The target is an EthD domain-containing protein from Mycenaceae.

Target sequence: MSHRTDRVRIVVLLKRKPTLSKEEFHKHWTETHGPLFSSLDVVKRNLLKYEQAHINDPVLQQIMQMIPGAPTADWDGMAIFEAESYAKVFEVFQSEEYSKVIIPDDEKFVDRANWQMLPFDLNTVVDK

Starting nanobody binder, numbered sequentially along its chain: QVQLVESGGGLVQAGGSLRLSCAASRSLKGLPIMGWYRQAPGKQRELVADILVLGVTNYADSVKGRFTIARDNAKNTAYLQMNSLKPEDTAVYYCNARALFTTEDELWGQGTQVTVSS

Computed backbone of the complex, before any changes:
């Protein structure tokens, strides 16, 4: 088994704005931001997948109790982008559509000072 | 203070070519996108082309195949090669440098006139 070569993925690690509850962050991301993002022509053209990984806070709290002393996991979610190339993903972020429509919406619910991007290659070891 | 210095505009006959340059006076840390907008008489300013520091390009439909944008990151300079010019390309061309994930951080050049005679 080797890494996939037909597509790439980027994850953006997200924290909510300090002024929002976790519930408000997840609601806005699901009900407002997601549909808005998927409506962009550049997104429809360039992305094979866009997935929202919403941190399950009750389960996270249980895990943190099982592993005392570990650093606090302080992310609220991950946006997962899949495309044929990194260029295709960055074309979305570089677009005027993104700048005019998405950035103002991000500013309502995301703490952009703590935004992190991780490009990665997948190696599927177990596949059922 | 970072300034964008534009050059290369002028008068050219239809079918001709011009090359615009835009040099930043120092490093564009935090502003990874360079490009050109244009504004024709009686029209709103529109994107012509831009290029990310990583080389990803974007073009307006009206210029695809005729214009090519490139950058030299070591010189903090972008270039717009404009071929097969048409009278409708007549406009003031403004160099722009901007951030990727915010709308507040950007710089503009002074503008250079491009006039294409028929």
């Amino acid at each position: 088994m080797s890494h996939r070569t037909d597509r790439v993925r980027i994850v953006v690690l997200l924290k909510r704005k300090p002024t929002l509850s976790k519930e408000e962050f997840h609601k806005h991301w699901t009900e407002t931001h997601g549909p808005l993002f998927s409506s962009l022509d550049v997104v429809k053209r360039n992305l094979l997948k866009y997935e929202q990984a919403h941190i399950n806070d009750p389960v996270l709290q249980q895990i943190m109790q099982m592993i005392p002393g570990a650093p606090t996991a302080d992310w609220d979610g991950m946006a997962i982008f899949e495309a044929e190339s990194y260029a295709k993903v960055f074309e979305v972020f570089q677009s005027e559509e993104y700048s005019k429509v998405i950035i103002p919406d991000d500013e309502k619910f995301v703490d952009r000072a703590n935004w992190q991007m991780l490009p990665f290659d997948l190696n599927t070891v177990v596949d059922k | 203070q970072v300034q964008l210095v534009e050059s290369g505009g002028g008068l050219v006959q239809a079918g001709g070519s011009l090359r615009l340059s835009c040099a930043a006076s120092r490093s564009l840390k935090g502003l990874p996108i360079m490009g050109w907008y244009r504004q024709a008489p009686g029209k709103q300013r529109e994107l012509v082309a831009d290029i990310l520091v990583l080389g990803v390009t974007n073009y307006a439909d009206s210029v695809k195949g005729r214009f090519t944008i490139a950058r030299d990151n070591a010189k903090n300079t972008a270039y717009l090669q404009m071929n097969s010019l048409k009278p409708e390309d007549t406009a003031v061309y403004y160099c722009n440098a901007r951030a990727l994930f915010t709308t507040e951080d950007e710089l503009w050049g002074q503008g250079t006139q491009v006039t294409v005679s028929s």

All structures and binding outcomes here are computational predictions, and none has been measured.

## Trial 1: Two serines

Problem: Binder Leu54 rests on target Phe90, while binder Phe101 contacts target Phe93, Tyr98 and Met117 and hydrogen-bonds through its backbone to target Arg112. What do Leu54→Ser and Phe101→Ser do?

Solution: Predicted affinity is far lower, so the start remains the working design. No reliable pose emerges. Serine probably offers too little nonpolar surface, though either swap could be responsible.

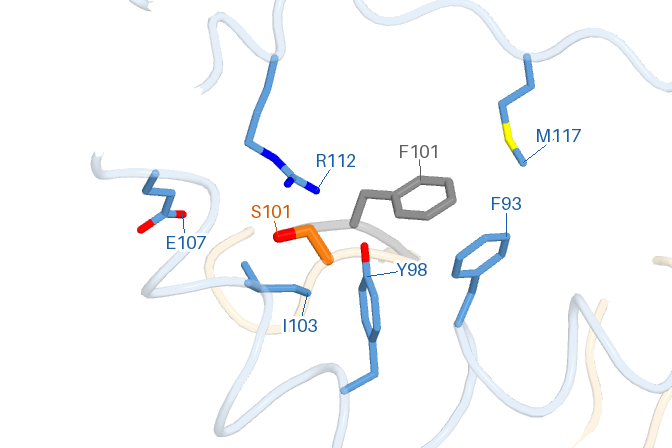
Phe101→Ser overlaid on the earlier pose, with the old side chain gray, the new one orange and target residues, including Phe93, Tyr98 and Met117, blue. These views use one predicted model apiece and draw its polar contacts as dashes; a bond that most other predictions lack is treated as absent in the text.

## Trial 2: Arginine in CDR1

Problem: Binder Ile33 lies against target Gln94. How does Ile33→Arg fare?

Solution: It ranks lower and is dropped. The binder's placement becomes uncertain, perhaps because a long, charged side chain fits poorly here.

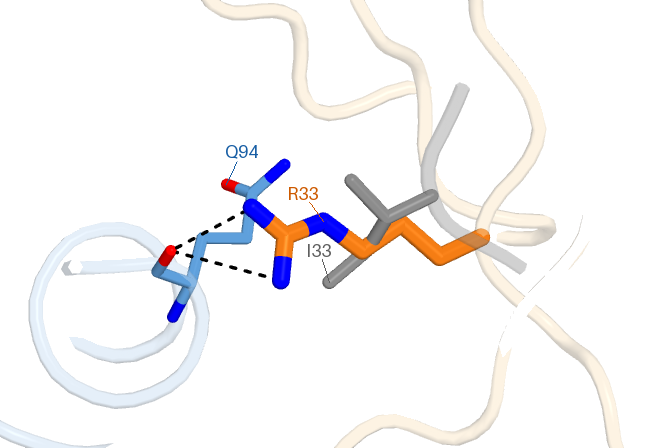
Ile33→Arg beside target Gln94.

## Trial 3: Acid to amide

Problem: In CDR2, binder Asp50 touches and hydrogen-bonds to target Gln94. What follows from Asp50→Asn?

Solution: Predicted affinity is much higher, and Asn50 enters the working design. It bonds to both the side chain and backbone of target Gln94, probably because an amide can donate hydrogen bonds while a carboxylate only accepts them. Binder Glu104 also gains a salt bridge to target Arg112, although binder Leu100 loses packing and binder Phe101 loses its backbone bond.

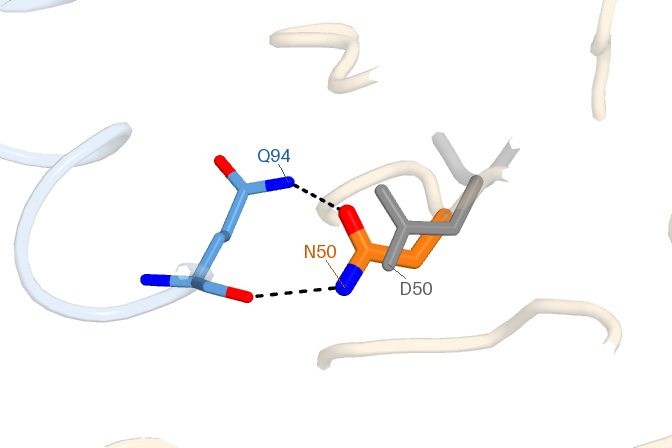
Asp50→Asn beside target Gln94.

## Trial 4: Aspartate in CDR3

Problem: Binder Phe101 now sits against target Phe93, Tyr98, Trp115 and Met117. What does Phe101→Asp do?

Solution: The variant ranks far lower and is discarded. It has no dependable pose, and the likely cause is putting a charge against a largely hydrophobic patch.

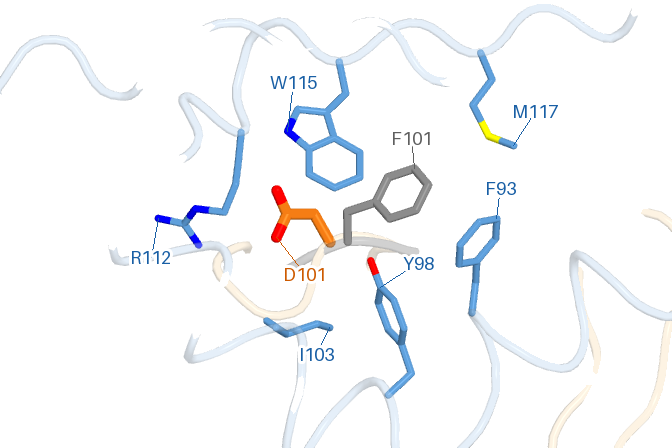
Phe101→Asp overlaid on the earlier pose, near target Phe93, Tyr98, Trp115 and Met117.

## Trial 5: Positions 51 and 100

Problem: Binder Ile51 grazes target Gln94, and binder Leu100 only brushes target Phe93, Tyr98 and Ile103. What comes of Ile51→Met with Leu100→Phe?

Solution: Predicted affinity is about the same, and neither swap is kept. Binder Met51 remains peripheral, while binder Phe100 settles against target Phe90 and Phe93. The contacts do not explain why this extra packing brings no gain.

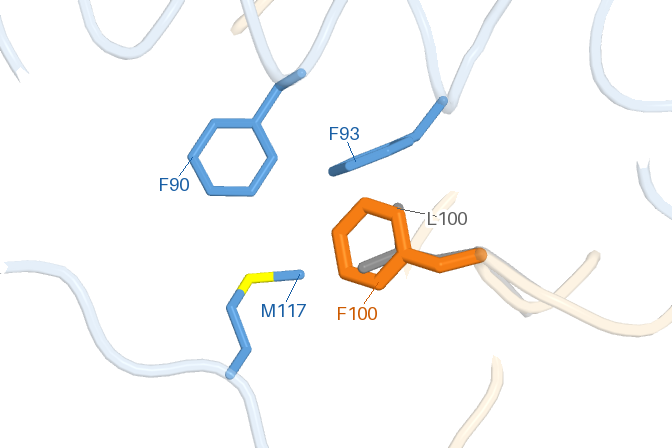
Leu100→Phe with target Phe90, Phe93 and Met117.

## Trial 6: Two tyrosines

Problem: Binder Asn58 scarcely reaches target Gln94 and Ser95, while binder Phe101 covers the patch around target Trp115. How do Asn58→Tyr and Phe101→Tyr fare?

Solution: The pair ranks higher and joins the working design. Binder Tyr58 lies against target Gln94 and Ser95, and binder Tyr101 against target Arg112 and Trp115. The longer reach at 58 may help, but neither swap is tested alone.

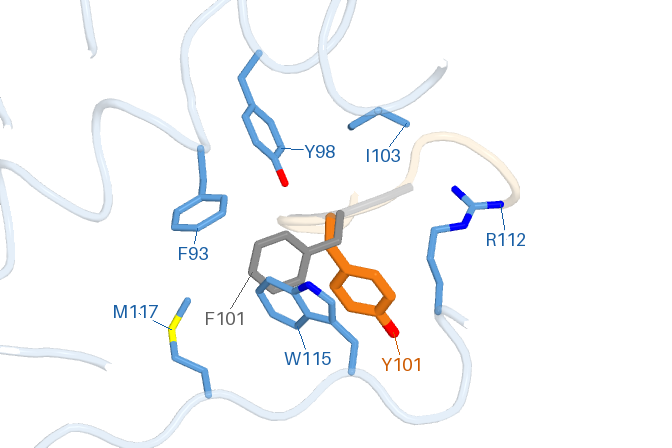
Phe101→Tyr with target Phe93, Tyr98, Arg112 and Trp115.

## Trial 7: Positions 56 and 101

Problem: Binder Val56 touches target Ala87 and Gln94, bonding to the latter through its own backbone. Binder Tyr101 rests on target Arg112 and Trp115. What happens with Val56→Gln and Tyr101→Leu?

Solution: Predicted affinity is far lower, so the working design stands. With no trustworthy pose, the contacts cannot show which swap matters.

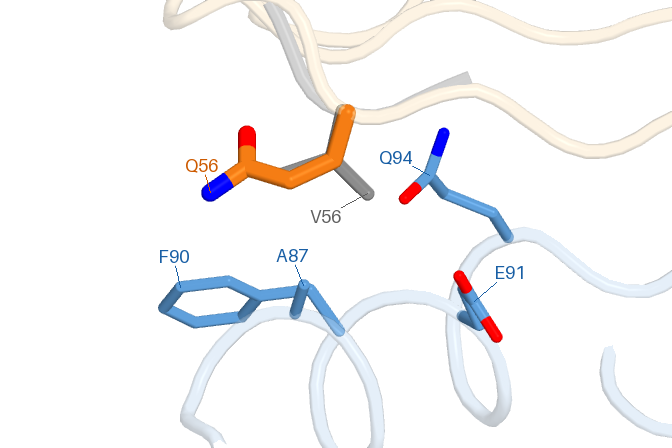
Val56→Gln overlaid on the earlier pose, near target Ala87, Phe90, Glu91 and Gln94.

## Trial 8: Leucine at 101

Problem: Binder Tyr101 still contacts target Arg112 and Trp115. What does Tyr101→Leu do alone?

Solution: It ranks about level, and tyrosine stays. Leucine meets target Phe93, Tyr98, Trp115 and Met117, suggesting that hydrophobic bulk matters more here than a ring. The previous loss therefore seems to involve binder Gln56, at least in that combination.

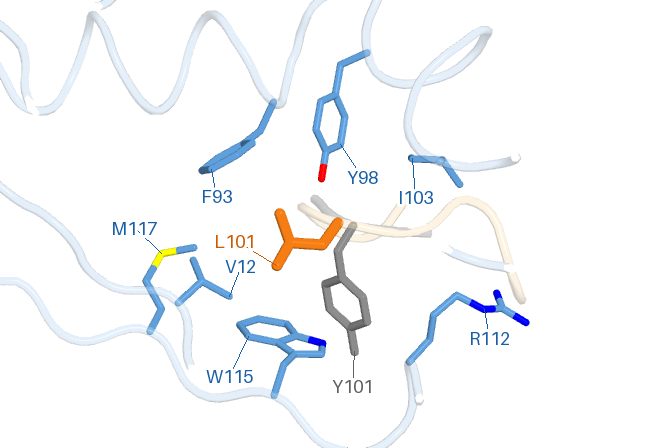
Tyr101→Leu with target Phe93, Tyr98, Trp115 and Met117.

## Trial 9: Positions 100 and 103

Problem: Binder Leu100 contacts target Phe93, and binder Thr103 grazes target Ile103. What is the effect of Leu100→Phe with Thr103→Glu?

Solution: This variant ranks much lower and is set aside. No convincing pose is found. Since Phe100 is tolerated in trial 5, suspicion falls on the new charge near nonpolar target Ile103, though the surrounding binder sequence differs.

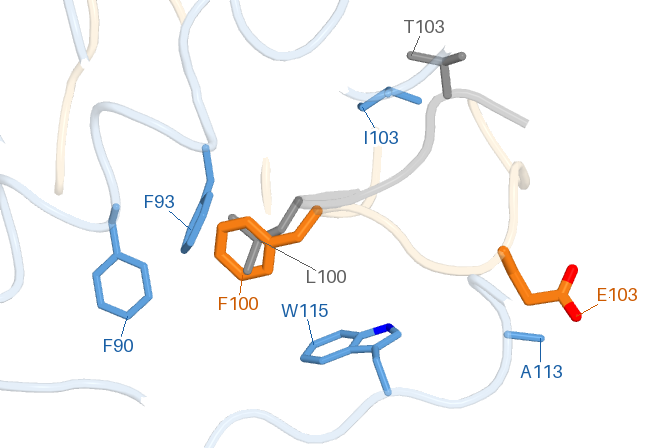
Leu100→Phe and Thr103→Glu with target Phe90, Phe93, Ile103 and Trp115.

## Trial 10: An isomer at 54

Problem: Binder Leu54 leans on target Phe90. Does Leu54→Ile change anything?

Solution: Predicted affinity is essentially unchanged, and the working design keeps leucine. Isoleucine meets the same ring, so either hydrophobic shape appears to serve.

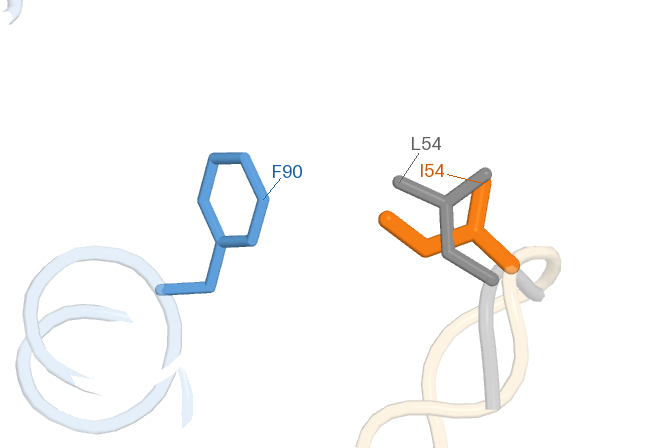
Leu54→Ile beside target Phe90.

## Trial 11: Positions 52 and 103

Problem: Binder Leu52 lies against target Phe90, while binder Thr103 brushes target Ile103. How do Leu52→Gln and Thr103→Ser fare?

Solution: Together they rank far lower and are dropped. Binder Gln52 contacts target Gln94 instead, and binder Ser103 makes only glancing contact. Binder Leu54 also loses its packing against target Phe90, and binder Arg98 its bond to the target Gln94 backbone. Poorer hydrophobic cover of that ring is a plausible cause, but the swaps are not separated.

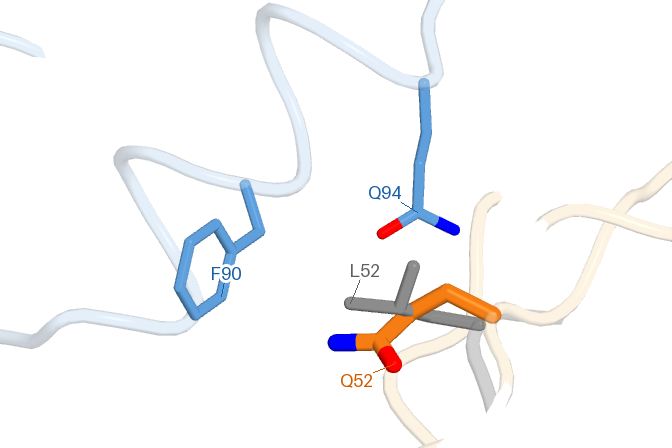
Leu52→Gln with target Phe90 and Gln94.

## Trial 12: Positions 33, 52, 103 and 104

Problem: Binder Ile33 touches target Gln94, and binder Leu52 touches target Phe90. Binder Thr103 grazes target Ile103, and binder Glu104 pairs with target Arg112. What do Ile33→Leu, Leu52→Asn, Thr103→Trp and Glu104→Lys do?

Solution: Predicted affinity is lower, and none is kept. Binder Leu33 and Asn52 contact target Gln94, the asparagine with a hydrogen bond, and binder Trp103 covers target Ser99 and Ile103. These contacts may not repay the loss of the salt bridge, the leucine on target Phe90 and binder Arg98's bonds to the target backbone.

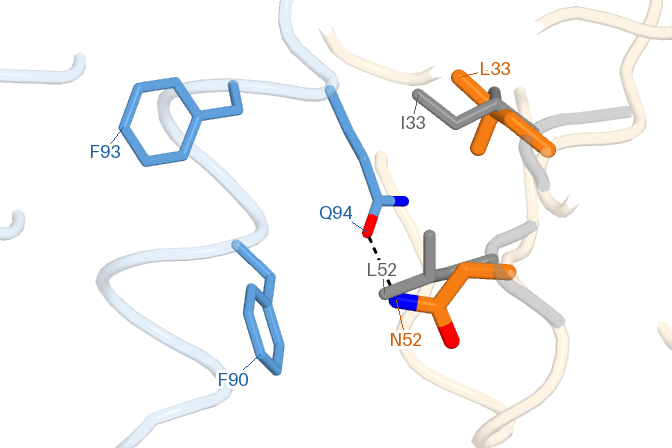
Leu52→Asn and Ile33→Leu with target Phe90, Phe93 and Gln94.

## Trial 13: Changing sizes

Problem: Binder Ile33 and Val56 contact target Gln94, with Val56 also on target Ala87. Binder Leu52 meets target Phe90, and binder Thr102 hydrogen-bonds to target Arg112. What follows from Ile33→Val, Leu52→Phe, Val56→Ala and Thr102→Tyr?

Solution: The set ranks far lower, leaving the working design unchanged. The binder cannot be placed reliably. The new rings may crowd the interface, or alanine may leave a gap, but no single swap can be blamed.

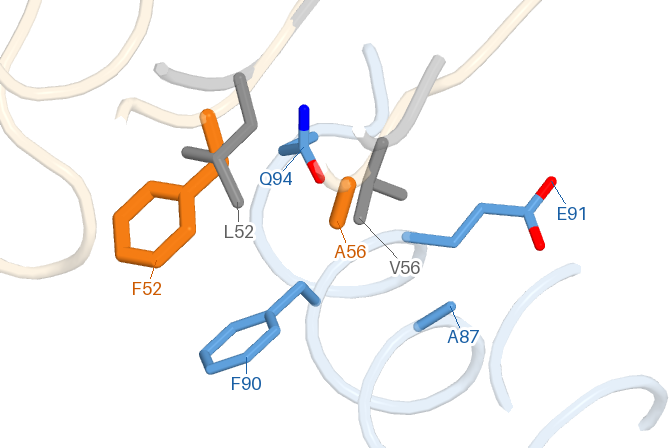
Val56→Ala and Leu52→Phe with target Ala87, Phe90, Glu91 and Gln94.

## Trial 14: Positions 50 and 58

Problem: Binder Asn50 hydrogen-bonds to target Gln94, and binder Tyr58 covers target Gln94 and Ser95. What happens with Asn50→Asp and Tyr58→Asn?

Solution: Predicted affinity is much lower, so Asn50 and Tyr58 stay. The pose becomes uncertain. The result fits the value of the amide in trial 3, though losing the ring may also count.

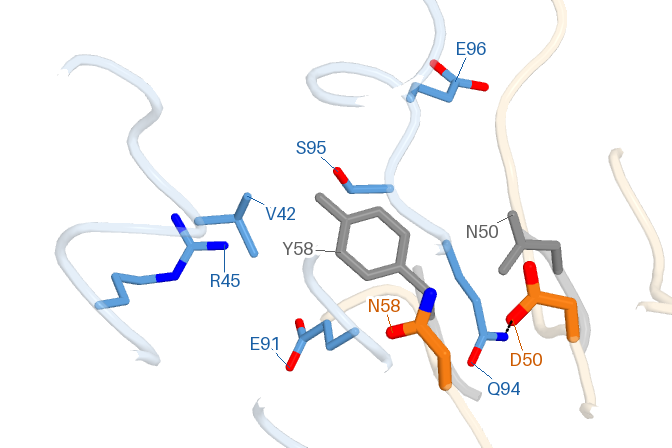
Tyr58→Asn and Asn50→Asp with target Glu91, Gln94, Ser95 and Glu96.

## Trial 15: Positions 33, 54, 56 and 104

Problem: Binder Ile33 touches target Gln94, binder Leu54 meets target Phe90, and binder Val56 spans target Ala87 and Gln94. Binder Glu104 pairs with target Arg112. How do Ile33→Val, Leu54→Ile, Val56→Gln and Glu104→His fare?

Solution: The variant ranks higher and becomes the working design. Binder Gln56 adds hydrogen bonds to target Gln94 and the target Ala87 backbone, while binder Ile54 stays on target Phe90. Binder Val33 has no consistent contact, and the salt bridge is gone. The new bonds may outweigh these losses, but Gln56 also features in trial 7's steep drop, so any benefit seems to depend on the accompanying residues.

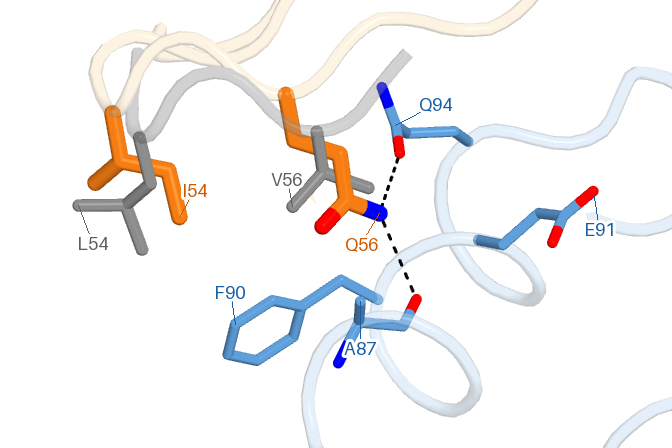
Val56→Gln and Leu54→Ile with target Ala87, Phe90, Glu91 and Gln94.

## Trial 16: Positions 56 and 102

Problem: Binder Gln56 hydrogen-bonds to target Ala87 and Gln94, and binder Thr102 touches and bonds to target Arg112. What do Gln56→Val and Thr102→Ser do?

Solution: Predicted affinity is lower, and both are dropped. Binder Val56 contacts target Ala87 and Phe90 and keeps its backbone bond to target Gln94, while binder Ser102 only skims target Ile103 and Arg112. Lost side-chain hydrogen bonds at either position could explain the decline.

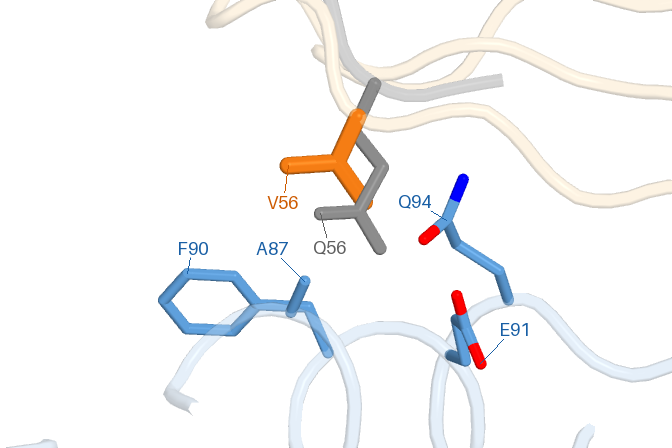
Gln56→Val with target Ala87, Phe90, Glu91 and Gln94.

## What the predictions favor

The best design comes from trial 15 and ranks far higher than the start, with a confidently predicted interface. It carries Ile33→Val, Asp50→Asn, Leu54→Ile, Val56→Gln, Asn58→Tyr, Phe101→Tyr and Glu104→His.

Final sequence: QVQLVESGGGLVQAGGSLRLSCAASRSLKGLPVMGWYRQAPGKQRELVANILVIGQTYYADSVKGRFTIARDNAKNTAYLQMNSLKPEDTAVYYCNARALYTTHDELWGQGTQVTVSS

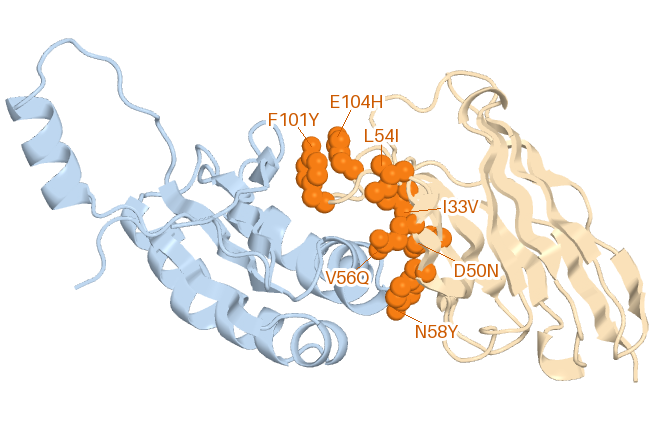
The final complex, with the target pale blue, the binder pale orange and side chains that differ from the start as orange spheres.

The predictions favor neutral hydrogen-bonding partners around target Gln94. Binder Asn50 has the clearest support, while binder Gln56 and the packing ring of Tyr58 appear in gains only alongside other swaps. Target Phe90 seems to suit branched hydrophobic side chains, with leucine at binder position 52 and leucine or isoleucine at 54.

In CDR3, the predictions favor hydrophobic bulk at position 101, whether phenylalanine, tyrosine or leucine, against the patch around target Trp115. Nearby, binder Arg98 and Leu100 engage target Phe93, binder Thr102 bonds to target Arg112, and binder Thr103 rests on target Ile103.

They disfavor aspartate at binder positions 50 and 101 and arginine at 33. Less certainly, since the evidence comes from combined swaps, they also disfavor replacing binder Leu52, Thr102 or Thr103.